Q: A tyrosine, followed in its loop by proline, valine and leucine, marks this site on 8-oxo-dGTP diphosphatase from Holdemania. The binder is a 68-residue minibinder.

Target: MDTTHQFQQELLTACDEHGRRFSYPVLRDAVLKNGYFLGVVAVIENDQHQVLITRRAAGKSDGGHWECPGGMVKFHESSLDAVQRELKEELGILVNSETCLSVRSVFHQSRKISLFHVRFNGSIYELVLQSKEVTEACWAPVNEIDELMRTGQFIACSVLTSDLLKEILS

Starting binder: MSRTVSERRRFVREIAREIKRLLADAGFPDARVEVAPVTEGRRRYFAIIVRDADGEVLQHYPIRETFN

How do they meet?

A: All structures and binding effects here are computed from modelled interfaces, not measured. That tyrosine, target Tyr24, touches binder Phe28 and Leu58. The binder's first helix lies against target Thr4, Phe7, Leu11 and Leu27, while its third strand follows the target's loop and pairs with target Val31.

Q: What happens with binder Leu58 to Phe, Gln59 to Glu and Tyr61 to Phe?

A: Predicted affinity is far lower, and no reliable pose emerges. In that strand, Gln59 hydrogen-bonds to the backbone of target Pro25 and Leu27, and Tyr61 to target Gln9. Glutamate and phenylalanine lack side-chain donors, which may contribute.

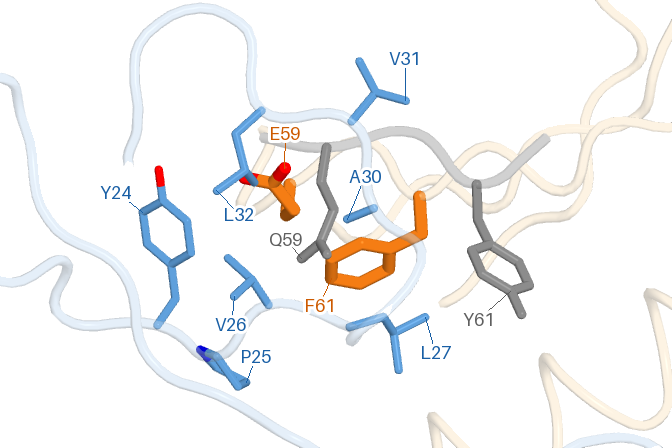
Gln59 to Glu and Tyr61 to Phe near target Pro25 and Leu27, with old side chains gray, new ones orange and target residues blue. The close-ups each come from a single predicted structure, whose polar contacts are dashed; the description keeps to bonds found in a majority of the models.

Q: Ile15 to Glu, Arg17 to Ala and Asn68 to Gln?

A: These are predicted to be tolerated, with little change, so the start remains the best design so far. In the helix, Glu15 keeps isoleucine's contact with target Phe7 and adds hydrogen bonds to target His5 and the Gln6 backbone. Positions 17 and 68 make no lasting contact.

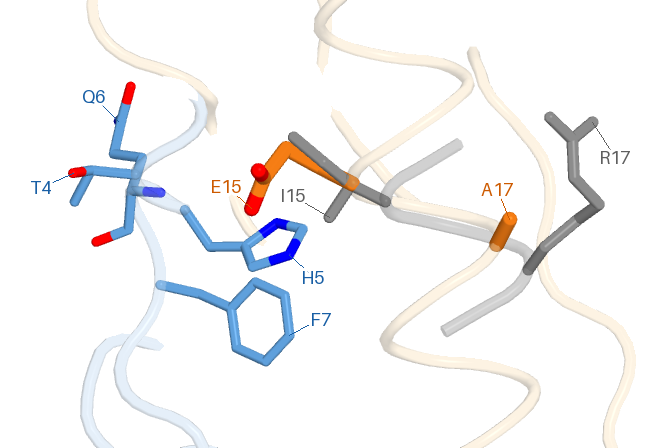
Ile15 to Glu and Arg17 to Ala, with target His5, Gln6 and Phe7.

Q: Glu18 to Ser, Leu22 to Phe and Ile63 to Thr?

A: This variant is predicted to diminish binding, and its placement is uncertain. Serine may be too short to reach target Phe7 as Glu18 does, and phenylalanine too bulky for Leu22's place against target Leu11.

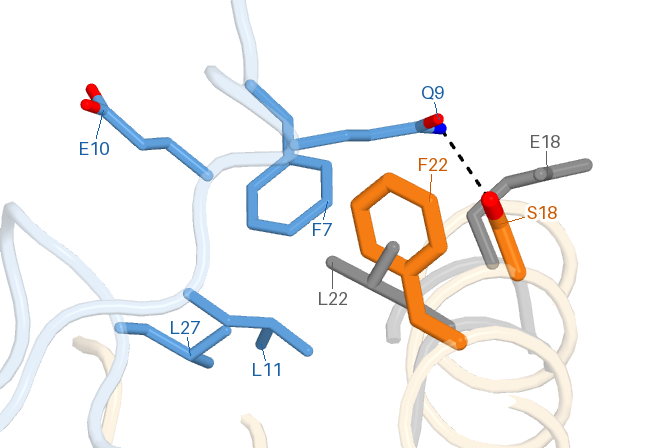
Leu22 to Phe and Glu18 to Ser, with target Phe7 and Leu11.

Q: Glu14 to Leu, Leu22 to Tyr, Leu23 to Val and His60 to Tyr?

A: The set is predicted to be very damaging, leaving no dependable pose. A ring again replaces Leu22 beside target Leu11, so crowding is plausible, though the substitutions cannot be judged separately.

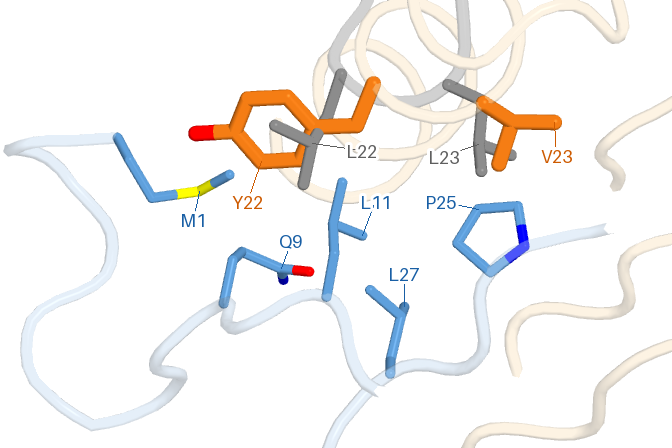
Leu22 to Tyr and Leu23 to Val, with target Leu11 and Pro25.

Q: Ile15 to Gln, His60 to Ile and Ile63 to Pro?

A: Predicted affinity is much lower, with no settled interface. His60 pairs backbone to backbone with target Val31. Proline at 63, lacking an amide hydrogen, could distort that binder strand.

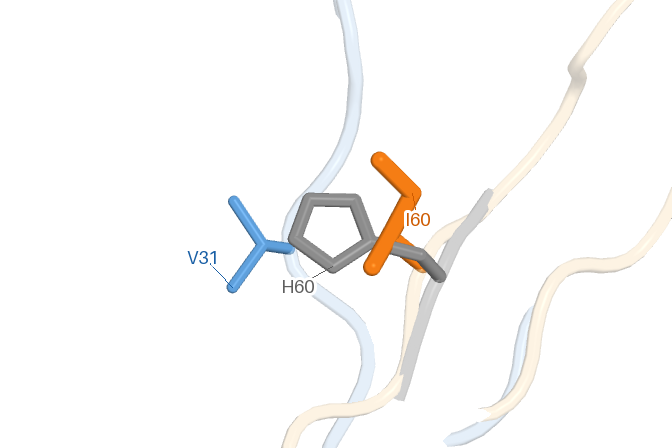
His60 to Ile beside target Val31.

Q: Leu58 to Tyr, Gln59 to Ile, His60 to Met and Tyr61 to Arg?

A: They are predicted to diminish binding sharply, and the binder cannot be placed reliably. This rewrites the stretch meeting target Tyr24 through Val31, probably disturbing several contacts together.

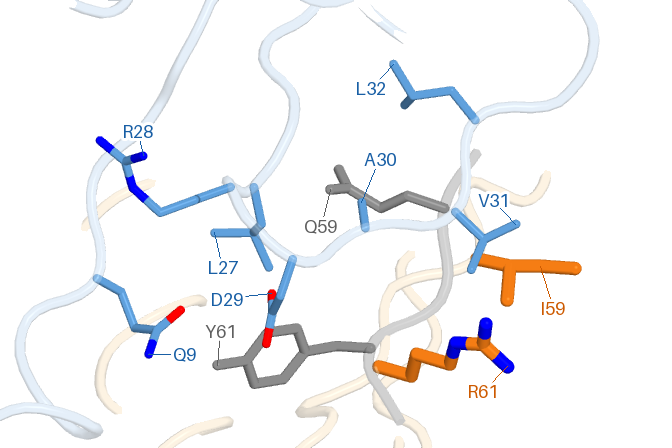
Gln59 to Ile and Tyr61 to Arg, with target Gln9, Leu27 and Asp29.

Q: Phe28 to His, Leu58 to Lys and Tyr61 to Phe?

A: Predicted affinity is lower. In the binder's loop, His28 keeps target Tyr24 and Pro25 but loses target Phe75. Phe61 gains nonpolar contacts but cannot hydrogen-bond to target Gln9. These losses may outweigh Lys58's new backbone pairing with target Lys33.

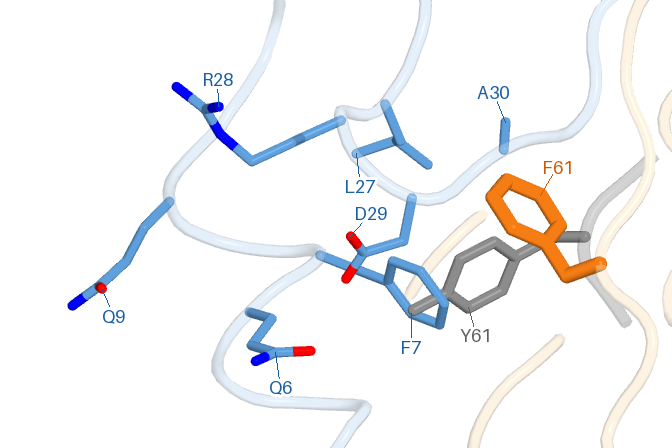
Tyr61 to Phe, with target Phe7, Gln9, Leu27 and Asp29.

Q: Glu14 to Ile, Leu22 to Gln and Gln59 to Met?

A: This combination is predicted to boost binding and becomes the best design so far. Met59 gives up glutamine's hydrogen bonds and rests against target Val26, Leu27 and Ala30, a nonpolar patch that plausibly suits its flexible, greasy chain. Gln22 trades target Leu11 for Gln8 and a hydrogen bond to the Gln9 backbone. Ile14 has no steady partner.

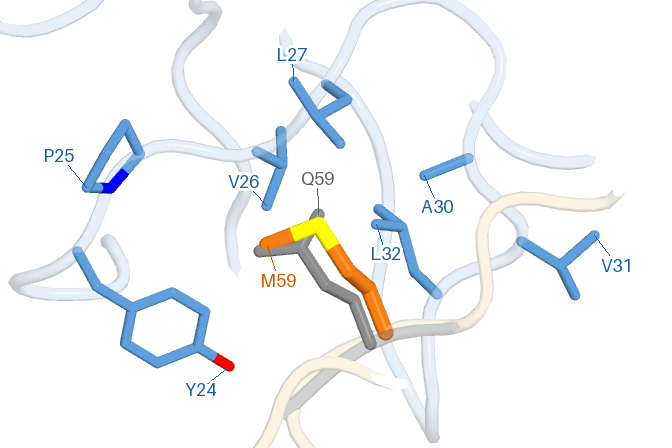
Gln59 to Met, with target Val26, Leu27 and Ala30.

Q: From that design, Phe11 to Leu, Gln22 to Leu and His60 to Tyr?

A: Predicted affinity is about the same, and none is kept. Binder Leu11 only grazes target Thr4, and Leu22 touches target Gln9 without a hydrogen bond. Tyr60 preserves the pairing with target Val31 and leans against it, while Tyr61 loses target Gln9. Gains and losses may cancel.

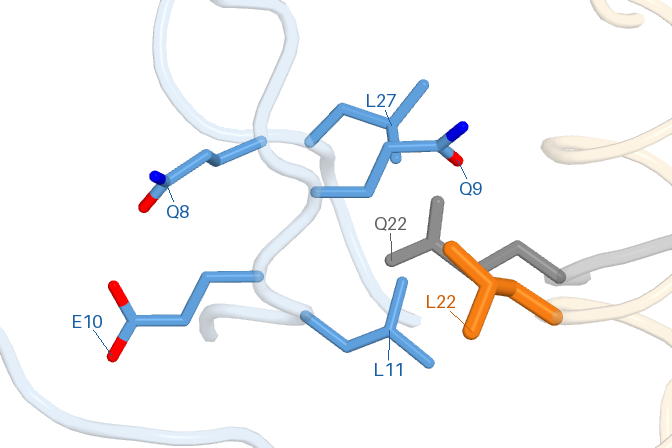
Gln22 to Leu, with target Gln8, Gln9 and Leu11.

Q: Ile19 to Lys, Phe28 to Arg, Val57 to Ile and Met59 to Phe?

A: These are predicted to be severely damaging, and no credible pose results. Charges replace Ile19, which touches target Leu27, and Phe28, which touches target Tyr24, Pro25 and Phe75. Those largely nonpolar surfaces probably accommodate charge poorly.

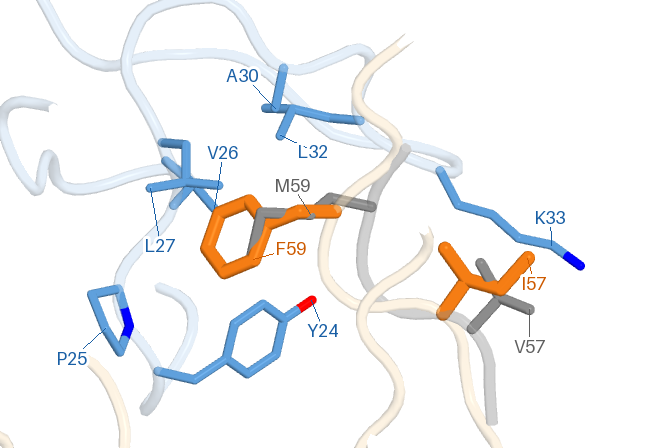
Met59 to Phe and Val57 to Ile, overlaid on the earlier design's pose near target Val26, Ala30 and Lys33.

Q: Glu18 to Lys, Leu23 to Phe, Ile49 to Val and His60 to Tyr?

A: The variant is predicted to be advantageous and is now the best design so far. Lys18 leaves target Phe7 to form a salt bridge with target Asp2 and a hydrogen bond to target Thr4. Where Leu23 only brushed target Pro25, the larger Phe23 reaches both it and target Leu27. Tyr60 keeps the strand pairing, and Val49 makes no stable contact. The helix substitutions seem likeliest to help, but neither is tested alone.

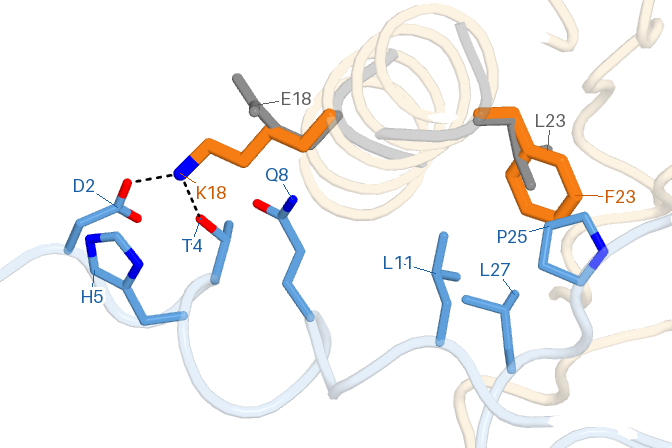
Glu18 to Lys and Leu23 to Phe, with target Asp2, Thr4, Pro25 and Leu27.

Q: On that background, Lys18 to Glu, Gln22 to Leu and Met59 to Asp?

A: Predicted affinity is far lower, without a trustworthy pose. Glu18 and Leu22 both occur in the starting binder, so suspicion falls on Asp59, a short, charged side chain facing target Val26, Leu27 and Leu32. Losing the salt bridge could also matter.

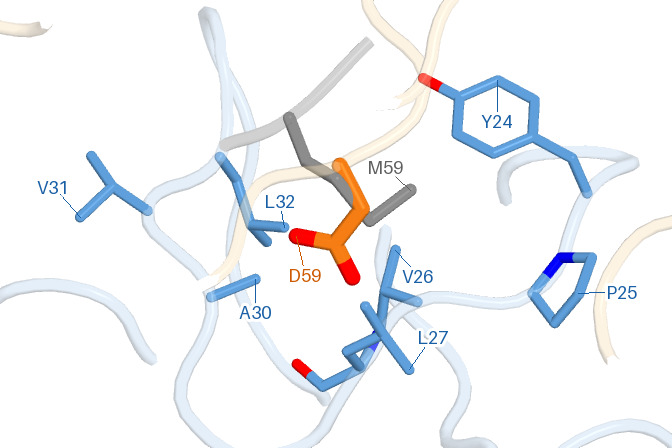
Met59 to Asp, overlaid on the earlier design's pose near target Val26, Leu27 and Leu32.

Q: Phe11 to His, Ile19 to Leu, Phe23 to Tyr and Leu58 to Val?

A: Together they are predicted to diminish binding. His11 loses phenylalanine's contacts with target Thr3, Thr4 and Phe7, and Lys18 loses its salt bridge. Tyr23 hydrogen-bonds to the target Pro25 backbone but leaves target Leu27, which Leu19 still touches. Val58 keeps target Tyr24 but no longer pairs with target Lys33.

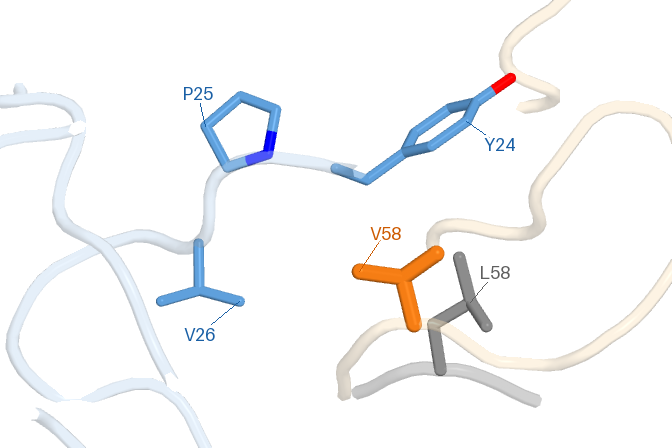
Leu58 to Val, with target Tyr24, Pro25 and Val26.

Q: Phe11 to Asn, Phe23 to Trp and Tyr61 to Leu?

A: This variant is predicted to be damaging. Asn11 retains only target Thr4. Trp23 and Leu61 both lose target Leu27, and Leu61 cannot make tyrosine's hydrogen bond to the target Phe7 backbone. Lys18's salt bridge also disappears, suggesting a looser hold on the target's N-terminal stretch.

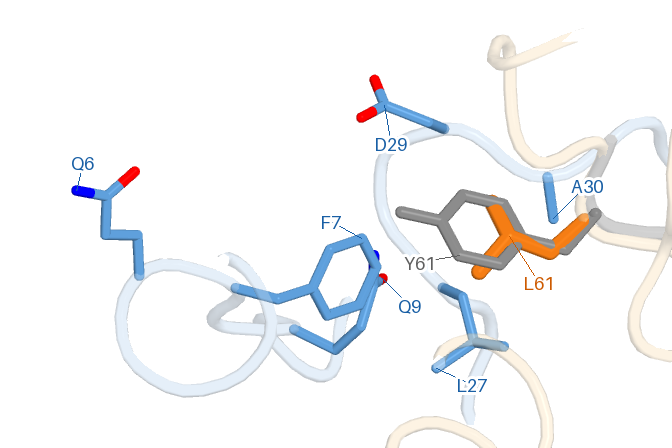
Tyr61 to Leu, with target Phe7, Leu27 and Asp29.

Q: Arg8 to Val, Gln22 to Leu and Asp52 to Ser?

A: Predicted affinity is higher, making this the best design so far. Leu22 exchanges a backbone hydrogen bond for close contact with target Gln9 and Leu11. Val8 skims target Met1, and Ser52 has no steady partner. Lys18 and Ile19 gain target Phe7, while Phe11 moves toward target His5. Leu22 also appears in neutral and losing variants, so these contacts do not fully explain the gain.

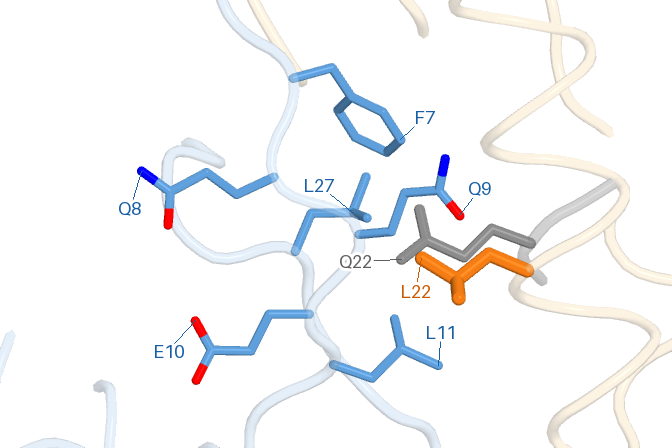
Gln22 to Leu, with target Phe7, Gln9 and Leu11.

Q: From there, Arg3 to His, Phe23 to Tyr and Ile63 to Leu?

A: These are predicted to diminish binding greatly. Near the binder's N-terminus, His3 loses arginine's hydrogen bond to the target Asp2 backbone. Tyr23 again bonds to target Pro25 while abandoning target Leu27, and Leu63 loses target His5. Met59 also parts from target Tyr24, so the cost may be spread across the interface.

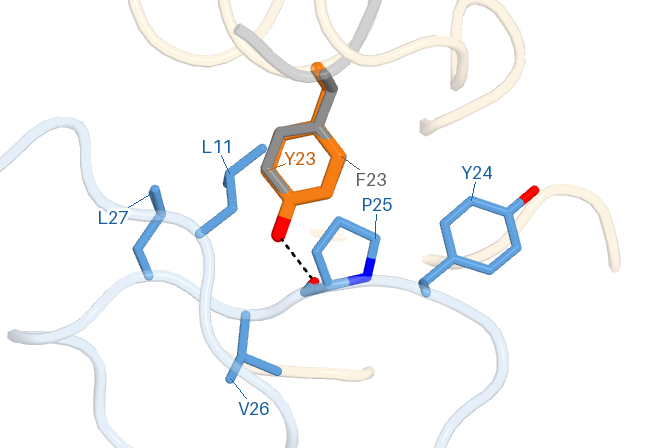
Phe23 to Tyr, with target Pro25 and Leu27.

Q: Which design comes out best overall?

A: The one combining Arg8 to Val, Glu14 to Ile, Glu18 to Lys, Leu23 to Phe, Ile49 to Val, Asp52 to Ser, Gln59 to Met and His60 to Tyr, with Leu22 restored. Its predicted affinity is far higher than the start's, and its interface is confidently modelled.

Final binder: MSRTVSEVRRFVRIIARKIKRLFADAGFPDARVEVAPVTEGRRRYFAIVVRSADGEVLMYYPIRETFN

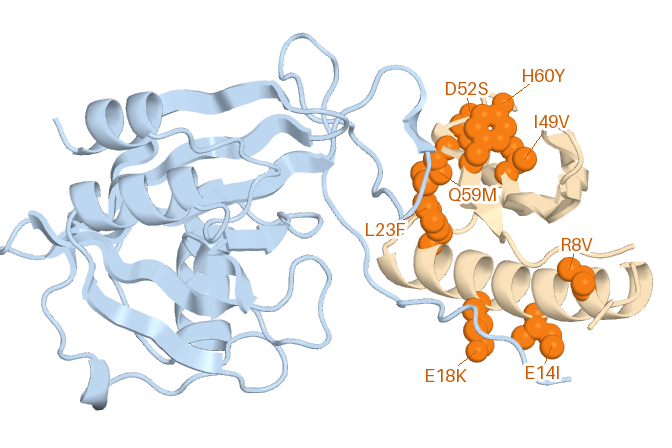
The final complex, with the target pale blue, the binder pale orange and side chains differing from the start as orange spheres.

Q: What does this target want from a binder?

A: The predictions favor nonpolar cover for the target's Tyr24 to Leu27 loop, supplied by binder Ile19, Phe23, Phe28, Leu58 and the flexible Met59. Binder position 60, histidine or tyrosine, pairs through its backbone with target Val31, and Tyr61 offers both a ring and a hydrogen-bonding hydroxyl. Binder Arg3, Phe11, Ile15, Lys18, Ile63 and Glu65 hold the target's N-terminal stretch, although Lys18 ends up against target Phe7 without its salt bridge. Leucine or glutamine suits binder position 22.

The predictions disfavor acids at binder position 59, positive charges at 19 and 28, rings at 22, tyrosine or tryptophan at 23 and polar replacements for Phe11. Every substitution comes with others, so each preference remains an inference.